# Side-chain edits in a minibinder against a tetracyclin repressor-like protein

The starting design is a 93-residue minibinder that lays two helices and an N-terminal loop against a largely helical surface of its target, a tetracyclin repressor-like C-terminal domain-containing protein. All structures and outcomes described here are model predictions, untested by experiment.

Target sequence: MRDDLVTVLEFMRRRGLAKRHSALLRSVITQMHAHKELWRAYDENVIAARRATLRAVLRRGRESGEIRADVDLELLADLFTGPMLARAMLHEWKELPDGLAERIVDTVLEGVSPRR

Starting design: SDFFDLDEDLDDEEFDRFLYKHDLFQIKAFVRDLKKRLKKMLKELEEDDDEDDEEIEKFKKKAKSILAAAKETIRDLKEAYGEDFEDDEDEDD

The binder's first helix pairs acidic side chains with target Arg14, Arg15 and Arg50, then sets Phe30 against target Leu38, Ala41, Tyr42 and Val46. Its second helix runs along the target from His35 to Arg20. Below, edited residues always belong to the binder, and their contact partners to the target. Each variant is compared with its parent, the best design up to that point.

## Phe4→Ile, Asp23→Gly, Asp33→Val and Tyr81→Leu

Phe4 rests on target Thr53 and Ala56, and Asp23 forms salt bridges with Arg15 and Arg50. Asp33 hydrogen-bonds to Asn45, while Tyr81 grazes Phe11 and Arg14. The variant scores far below the parent and has no reliable bound structure. Removing two polar anchors may be responsible, although no edit is isolated.

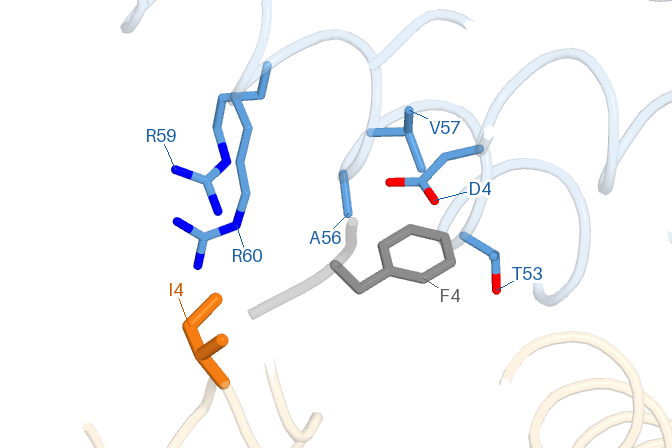
Phe4→Ile overlaid on the parent's pose near target Thr53 and Ala56, with the old side chain gray, the new one orange and target residues blue. Throughout, dashed lines are the polar contacts of just the one model drawn; the text follows the consensus of the predictions, so the two can differ.

## Asp2→Asn, Phe4→Met, Ala29→Gly and Asp33→Glu

Asp2 has no stable partner, Phe4 lies on target Thr53 and Ala56, and both Ala29 and Asp33 meet Asn45. Together the edits are expected to reduce affinity sharply. Met4 disengages, Gly29 only brushes Asn45, and Glu33 loses the hydrogen bond while staying near the like-charged Glu44. Several small losses probably add up.

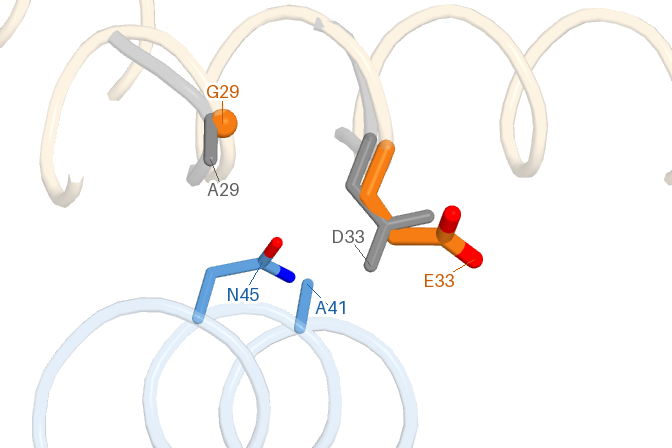
Asp33→Glu and Ala29→Gly beside target Ala41 and Asn45.

## Tyr20→Ala, Phe59→Leu, Ala69→Glu and Asp76→Glu

Tyr20 and Ala69 scarcely reach target Phe11 and Leu24, respectively. Phe59 contacts His35, and Asp76 pairs with Arg20. This combination is predicted to be beneficial and becomes the parent. Leu59 reaches Leu38 as well as His35, Glu69 lies against Leu24, and Glu76 keeps the salt bridge. Elsewhere, binder Phe4 takes over contacts with target Asp4, Thr7 and Val8 from the first helix. Better coverage of the two target leucines may explain the gain, but no single edit can be credited.

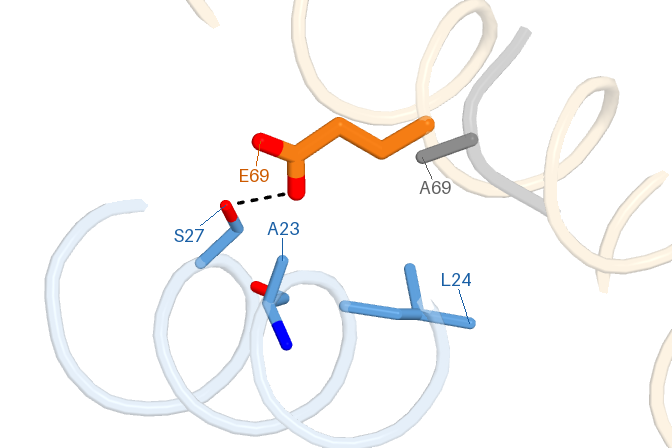
Ala69→Glu beside target Ala23, Leu24 and Ser27.

## Phe18→Met, Asp23→Glu, Phe30→Val and Glu69→Ala

Phe18 skims target Phe11, Asp23 bridges Arg15 and Arg50, Phe30 sits on Ala41 and Tyr42, and Glu69 covers Leu24. The set is predicted to be strongly deleterious, leaving the binder's placement uncertain. Shrinking residues 30 and 69 plausibly leaves nonpolar target surface uncovered.

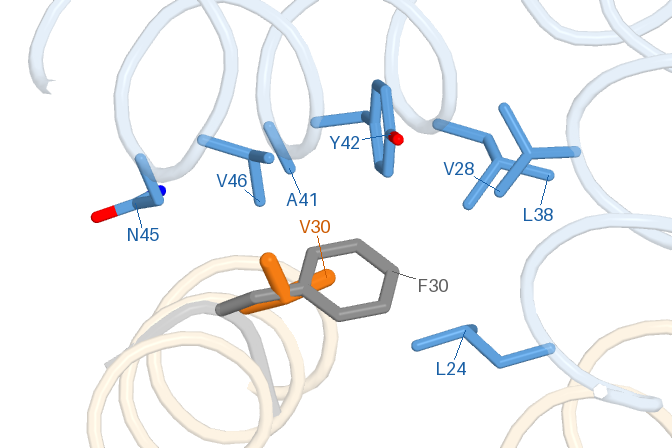
Phe30→Val among target Leu24, Leu38, Ala41 and Tyr42.

## Asp23→Glu

Here only Asp23 changes, a residue that touches target His21 and pairs with Arg15 and Arg50. The edit is expected to enhance affinity and is carried forward. Glu23 keeps only the Arg15 salt bridge but now leans on Phe11. Its extra methylene may let it combine nonpolar packing with charge pairing. The previous variant's decline therefore probably involves its other edits.

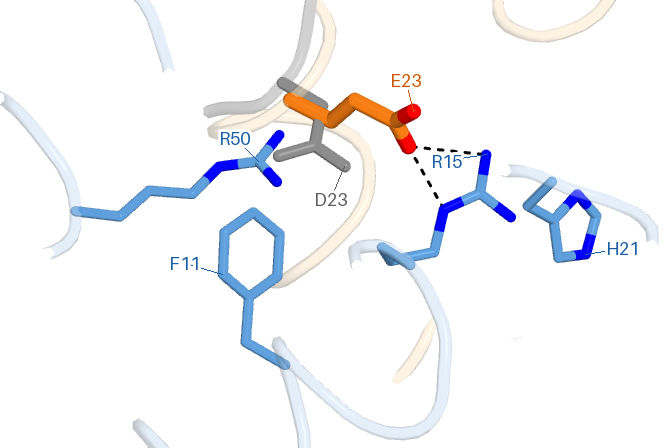
Asp23→Glu with target Phe11, Arg15, His21 and Arg50.

## Glu23→Asp, Ala29→Val, Arg37→Gln and Leu77→Arg

Glu23 engages target Phe11 and Arg15, and Ala29 abuts Asn45. Arg37 forms salt bridges with Glu37 and Glu44, while Leu77 just reaches Arg15. Predicted affinity falls steeply, and no dependable pose emerges. Besides undoing the favorable glutamate, the edits remove a charge that suits the target's acidic patch and may add repulsion near Arg15.

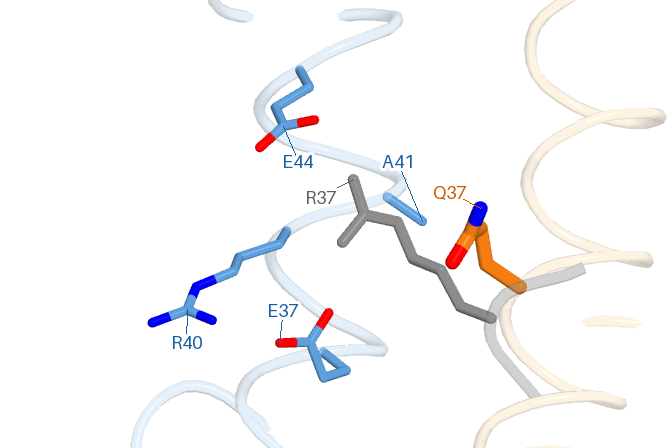
Arg37→Gln overlaid on the parent's pose near target Glu37, Arg40, Ala41 and Glu44.

## Phe30→Leu, Ala63→Leu, Ile66→Leu and Glu69→Trp

Phe30 spans target Leu24, Ala41 and Tyr42. Ala63 grazes Leu38, Ile66 contacts Val28 and Leu38, and Glu69 covers Ala23 and Leu24. The result scores far below the parent. Leu63 settles on Leu38 and Trp69 gains a backbone hydrogen bond with Arg20, but Leu30 loses Leu24, and binder residues 29, 33 and 34 shed contacts. New interactions on the second helix apparently cannot offset a loosened first helix.

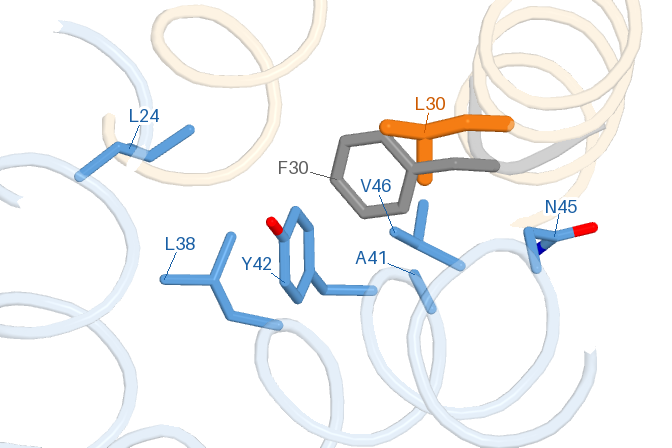
Phe30→Leu among target Leu24, Ala41, Tyr42 and Asn45.

## Ser1→Tyr

The terminal Ser1 makes only glancing contact with target Asp3 and Asp4. Tyrosine here is expected to reduce affinity. It rests on Arg60, while binder Phe3 loses its packing against Ala56 and Arg60 and its backbone hydrogen bond with Asp4. The new ring seems to displace a more useful one.

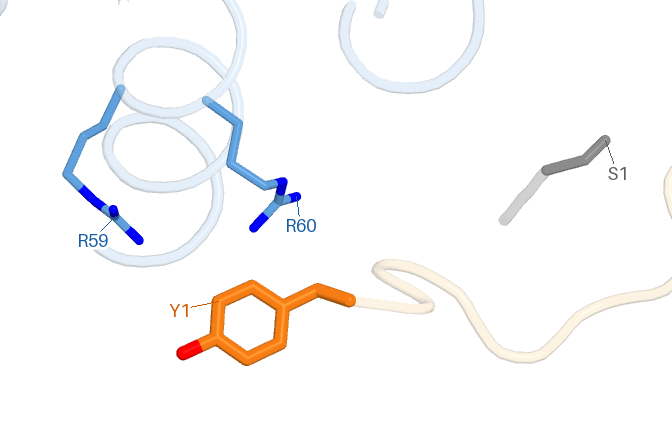
Ser1→Tyr near target Arg59 and Arg60, with the parent overlaid on the new pose.

## Lys58→Ala

Lys58, on the second helix, has no persistent target partner. Its replacement is predicted to be neutral, and the parent is retained. Alanine also stays clear of the target, consistent with a position outside the interface.

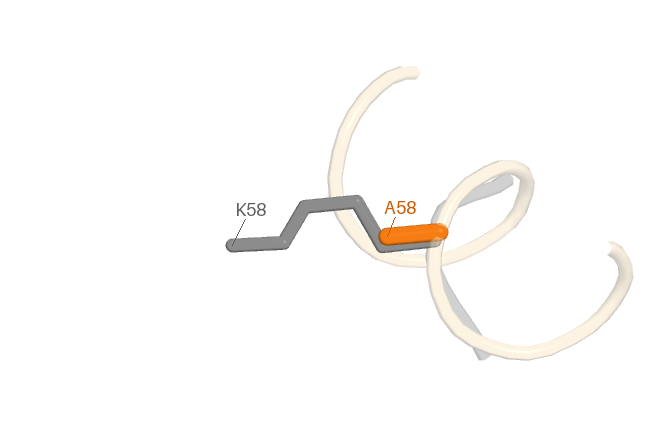
Lys58→Ala, with no target residue near enough to draw.

## Glu23→Arg

Glu23 lies against target Phe11 and pairs with Arg15. Reversing its charge is predicted to be strongly deleterious, and the binder cannot be placed reliably. Arginine presumably exchanges a salt bridge for repulsion from Arg15 and nearby Arg50, suggesting that length alone is insufficient here.

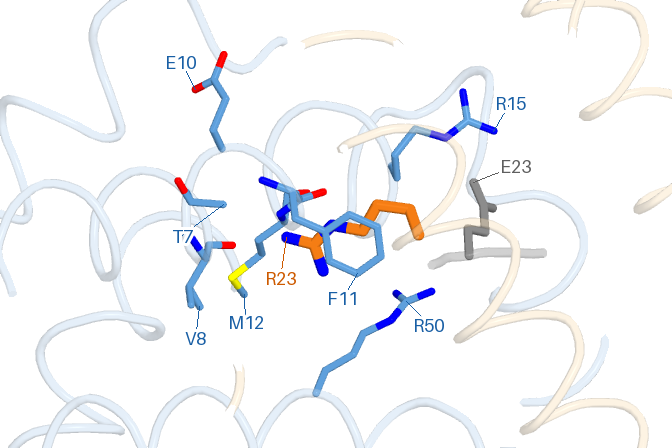
Glu23→Arg overlaid on the parent's pose near target Phe11, Arg15 and Arg50.

## Leu19→Thr

Leu19 contacts target Phe11 and Arg14. The threonine variant scores about level with the parent and is not adopted. Thr19 keeps Phe11 and hydrogen-bonds to Arg15, which also gains a salt bridge from binder Asp16. Binder Phe3, however, trades Asp4 and Ala56 for Phe11, so gains and losses may cancel.

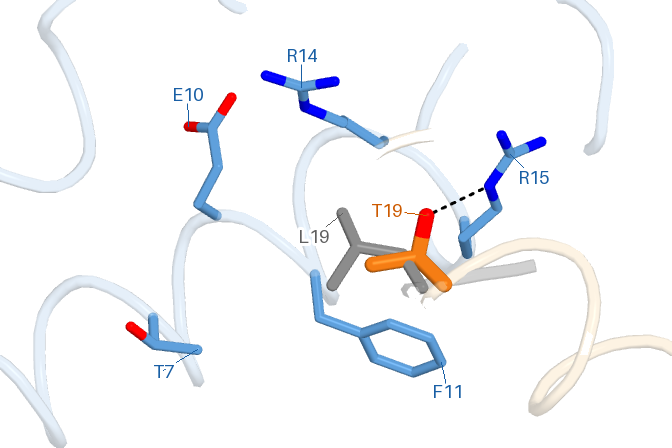
Leu19→Thr beside target Phe11, Arg14 and Arg15.

## Asp12→Glu, His22→Ile, Met41→Tyr and Lys62→Ala

Asp12 pairs with target Arg14, His22 has no stable partner, Met41 touches Glu37, and Lys62 meets Gln31. Expected affinity is essentially unchanged, so the parent stands. Glu12 and Ala62 keep those partners, Ile22 reaches Phe11, and Tyr41 only brushes Glu37. These positions appear tolerant, although opposing effects could be hidden.

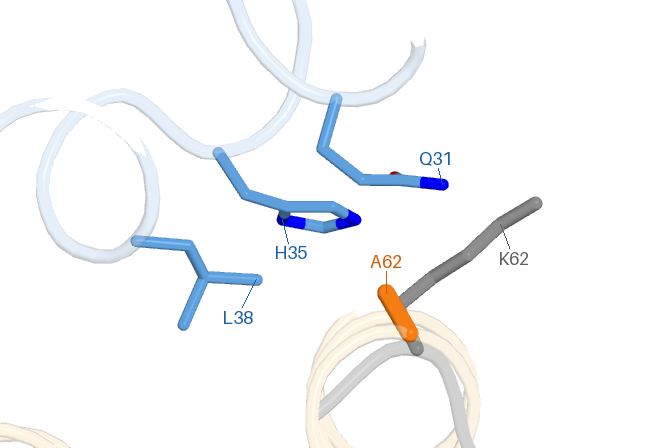
Lys62→Ala near target Gln31, His35 and Leu38.

## Asp2→Arg, Gln26→Trp, Asp33→Val and Glu69→Tyr

Asp2 skims target Asp4 and Arg60, and Glu69 lies over Ala23 and Leu24. Gln26 and Asp33 hydrogen-bond to Arg50 and Asn45, respectively. The variant scores far below the parent, with no trustworthy bound arrangement. Lost hydrogen bonds and crowding by the larger rings are both possible causes.

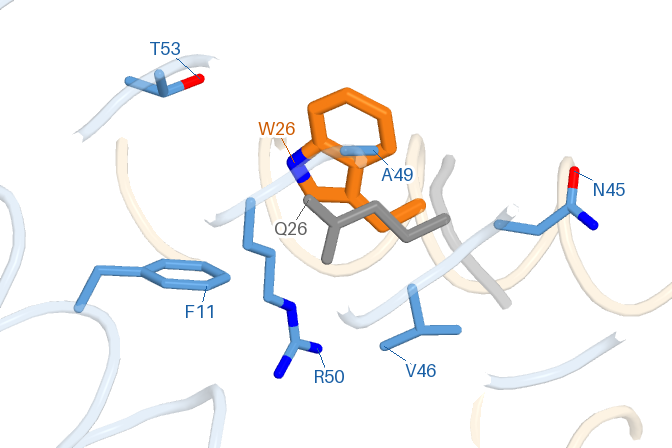
Gln26→Trp near target Val46, Ala49 and Arg50.

## Phe4→Leu, Leu6→Phe, Glu8→Lys and Glu23→Leu

Phe4 nestles among target Asp4, Thr7, Val8 and Thr53, and Leu6 grazes Thr7. Glu8 sits near the like-charged Asp3, while Glu23 pairs with Arg15. These edits are expected to reduce affinity greatly, and the pose is unresolved. Any relief of repulsion by Lys8 is probably outweighed by losing the charge at position 23, disturbing the loop, or both.

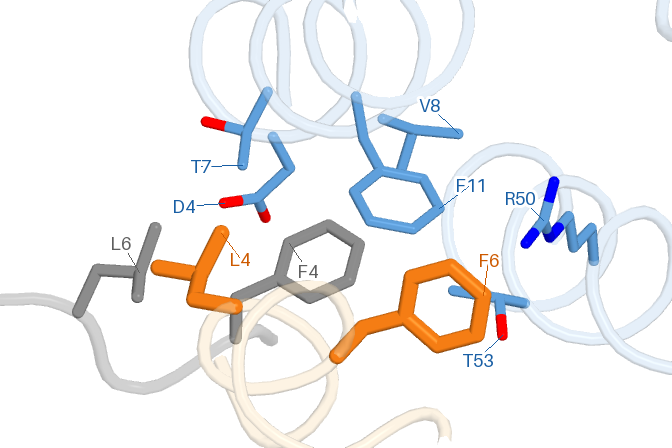
Phe4→Leu and Leu6→Phe near target Asp4, Thr7, Val8 and Thr53.

## Phe30→Asp

The Phe30 ring covers target Leu24, Ala41 and Tyr42. This single edit is predicted to be highly deleterious and yields no convincing complex. A short carboxylate is costly to bury and probably cannot fill this largely nonpolar site. A need for hydrophobic bulk would also fit the valine and leucine variants.

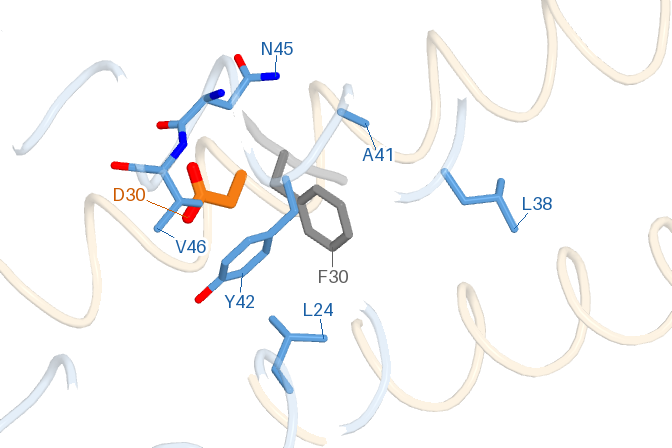
Phe30→Asp overlaid on the parent's pose among target Leu24, Ala41 and Tyr42.

## Ala63→Met

Ala63 lies just within reach of target Leu38. Methionine is predicted to be neutral and is not kept. It contacts His35 and Leu38, but binder Leu59 loses His35 and binder Ile66 loses Val28. The added bulk seems merely to redistribute packing.

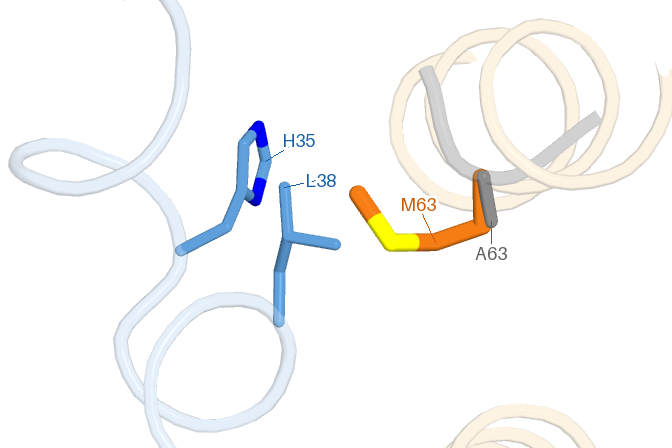
Ala63→Met beside target His35 and Leu38.

## Phe18→Val, Glu23→Val, Phe30→Leu and Leu34→Phe

Phe18 brushes target Thr7, and Glu23 engages Phe11 and Arg15. Phe30 covers Leu24, Ala41 and Tyr42, next to Leu34 on Leu38 and Ala41. The combination scores far below the parent and lacks a well-defined pose. Positions 23 and 30 are each sensitive alone, making them likely contributors.

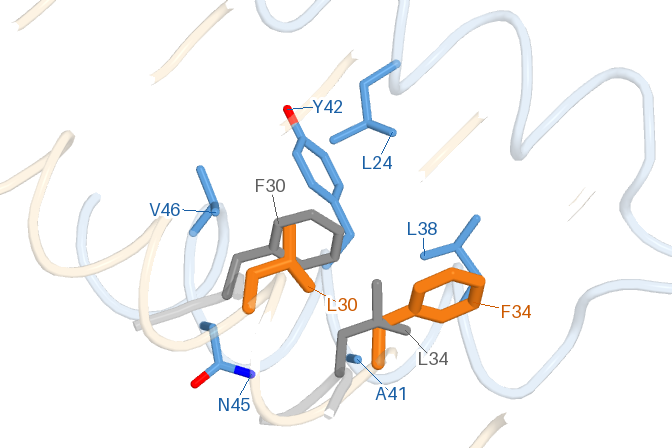
Phe30→Leu and Leu34→Phe near target Leu24, Leu38, Ala41 and Tyr42.

## The resulting design and what the predictions favor

The best design carries Tyr20→Ala, Asp23→Glu, Phe59→Leu, Ala69→Glu and Asp76→Glu. It scores above the starting design, and its interface is modelled with confidence.

Final design: SDFFDLDEDLDDEEFDRFLAKHELFQIKAFVRDLKKRLKKMLKELEEDDDEDDEEIEKLKKKAKSILAEAKETIRELKEAYGEDFEDDEDEDD

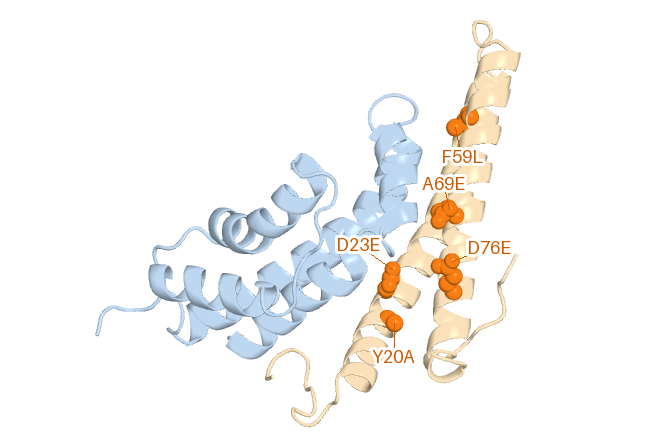
The final complex, with the target pale blue, the binder pale orange and side chains that differ from the start as orange spheres.

The predictions most clearly favor two features of the first helix. One is glutamate at position 23, long enough to lie on target Phe11 while pairing with Arg15. The other is a large nonpolar ring at position 30, over target Leu24, Ala41 and Tyr42.

Evidence from combined edits is less direct. It supports keeping Gln26 and Asp33 as hydrogen-bond partners for target Arg50 and Asn45, and binder Arg37 opposite target Glu37 and Glu44. The favored design also holds its loop in place with Phe3 and Phe4, and covers target Leu38 and Leu24 with Leu59 and Glu69. Binder positions 19, 58 and 63 tolerate the single edits tried.

The predictions disfavor a positive, and probably an uncharged, residue at position 23, a small or charged one at position 30, and N-terminal bulk that competes with Phe3. A new contact appears to bring little when it displaces an existing one.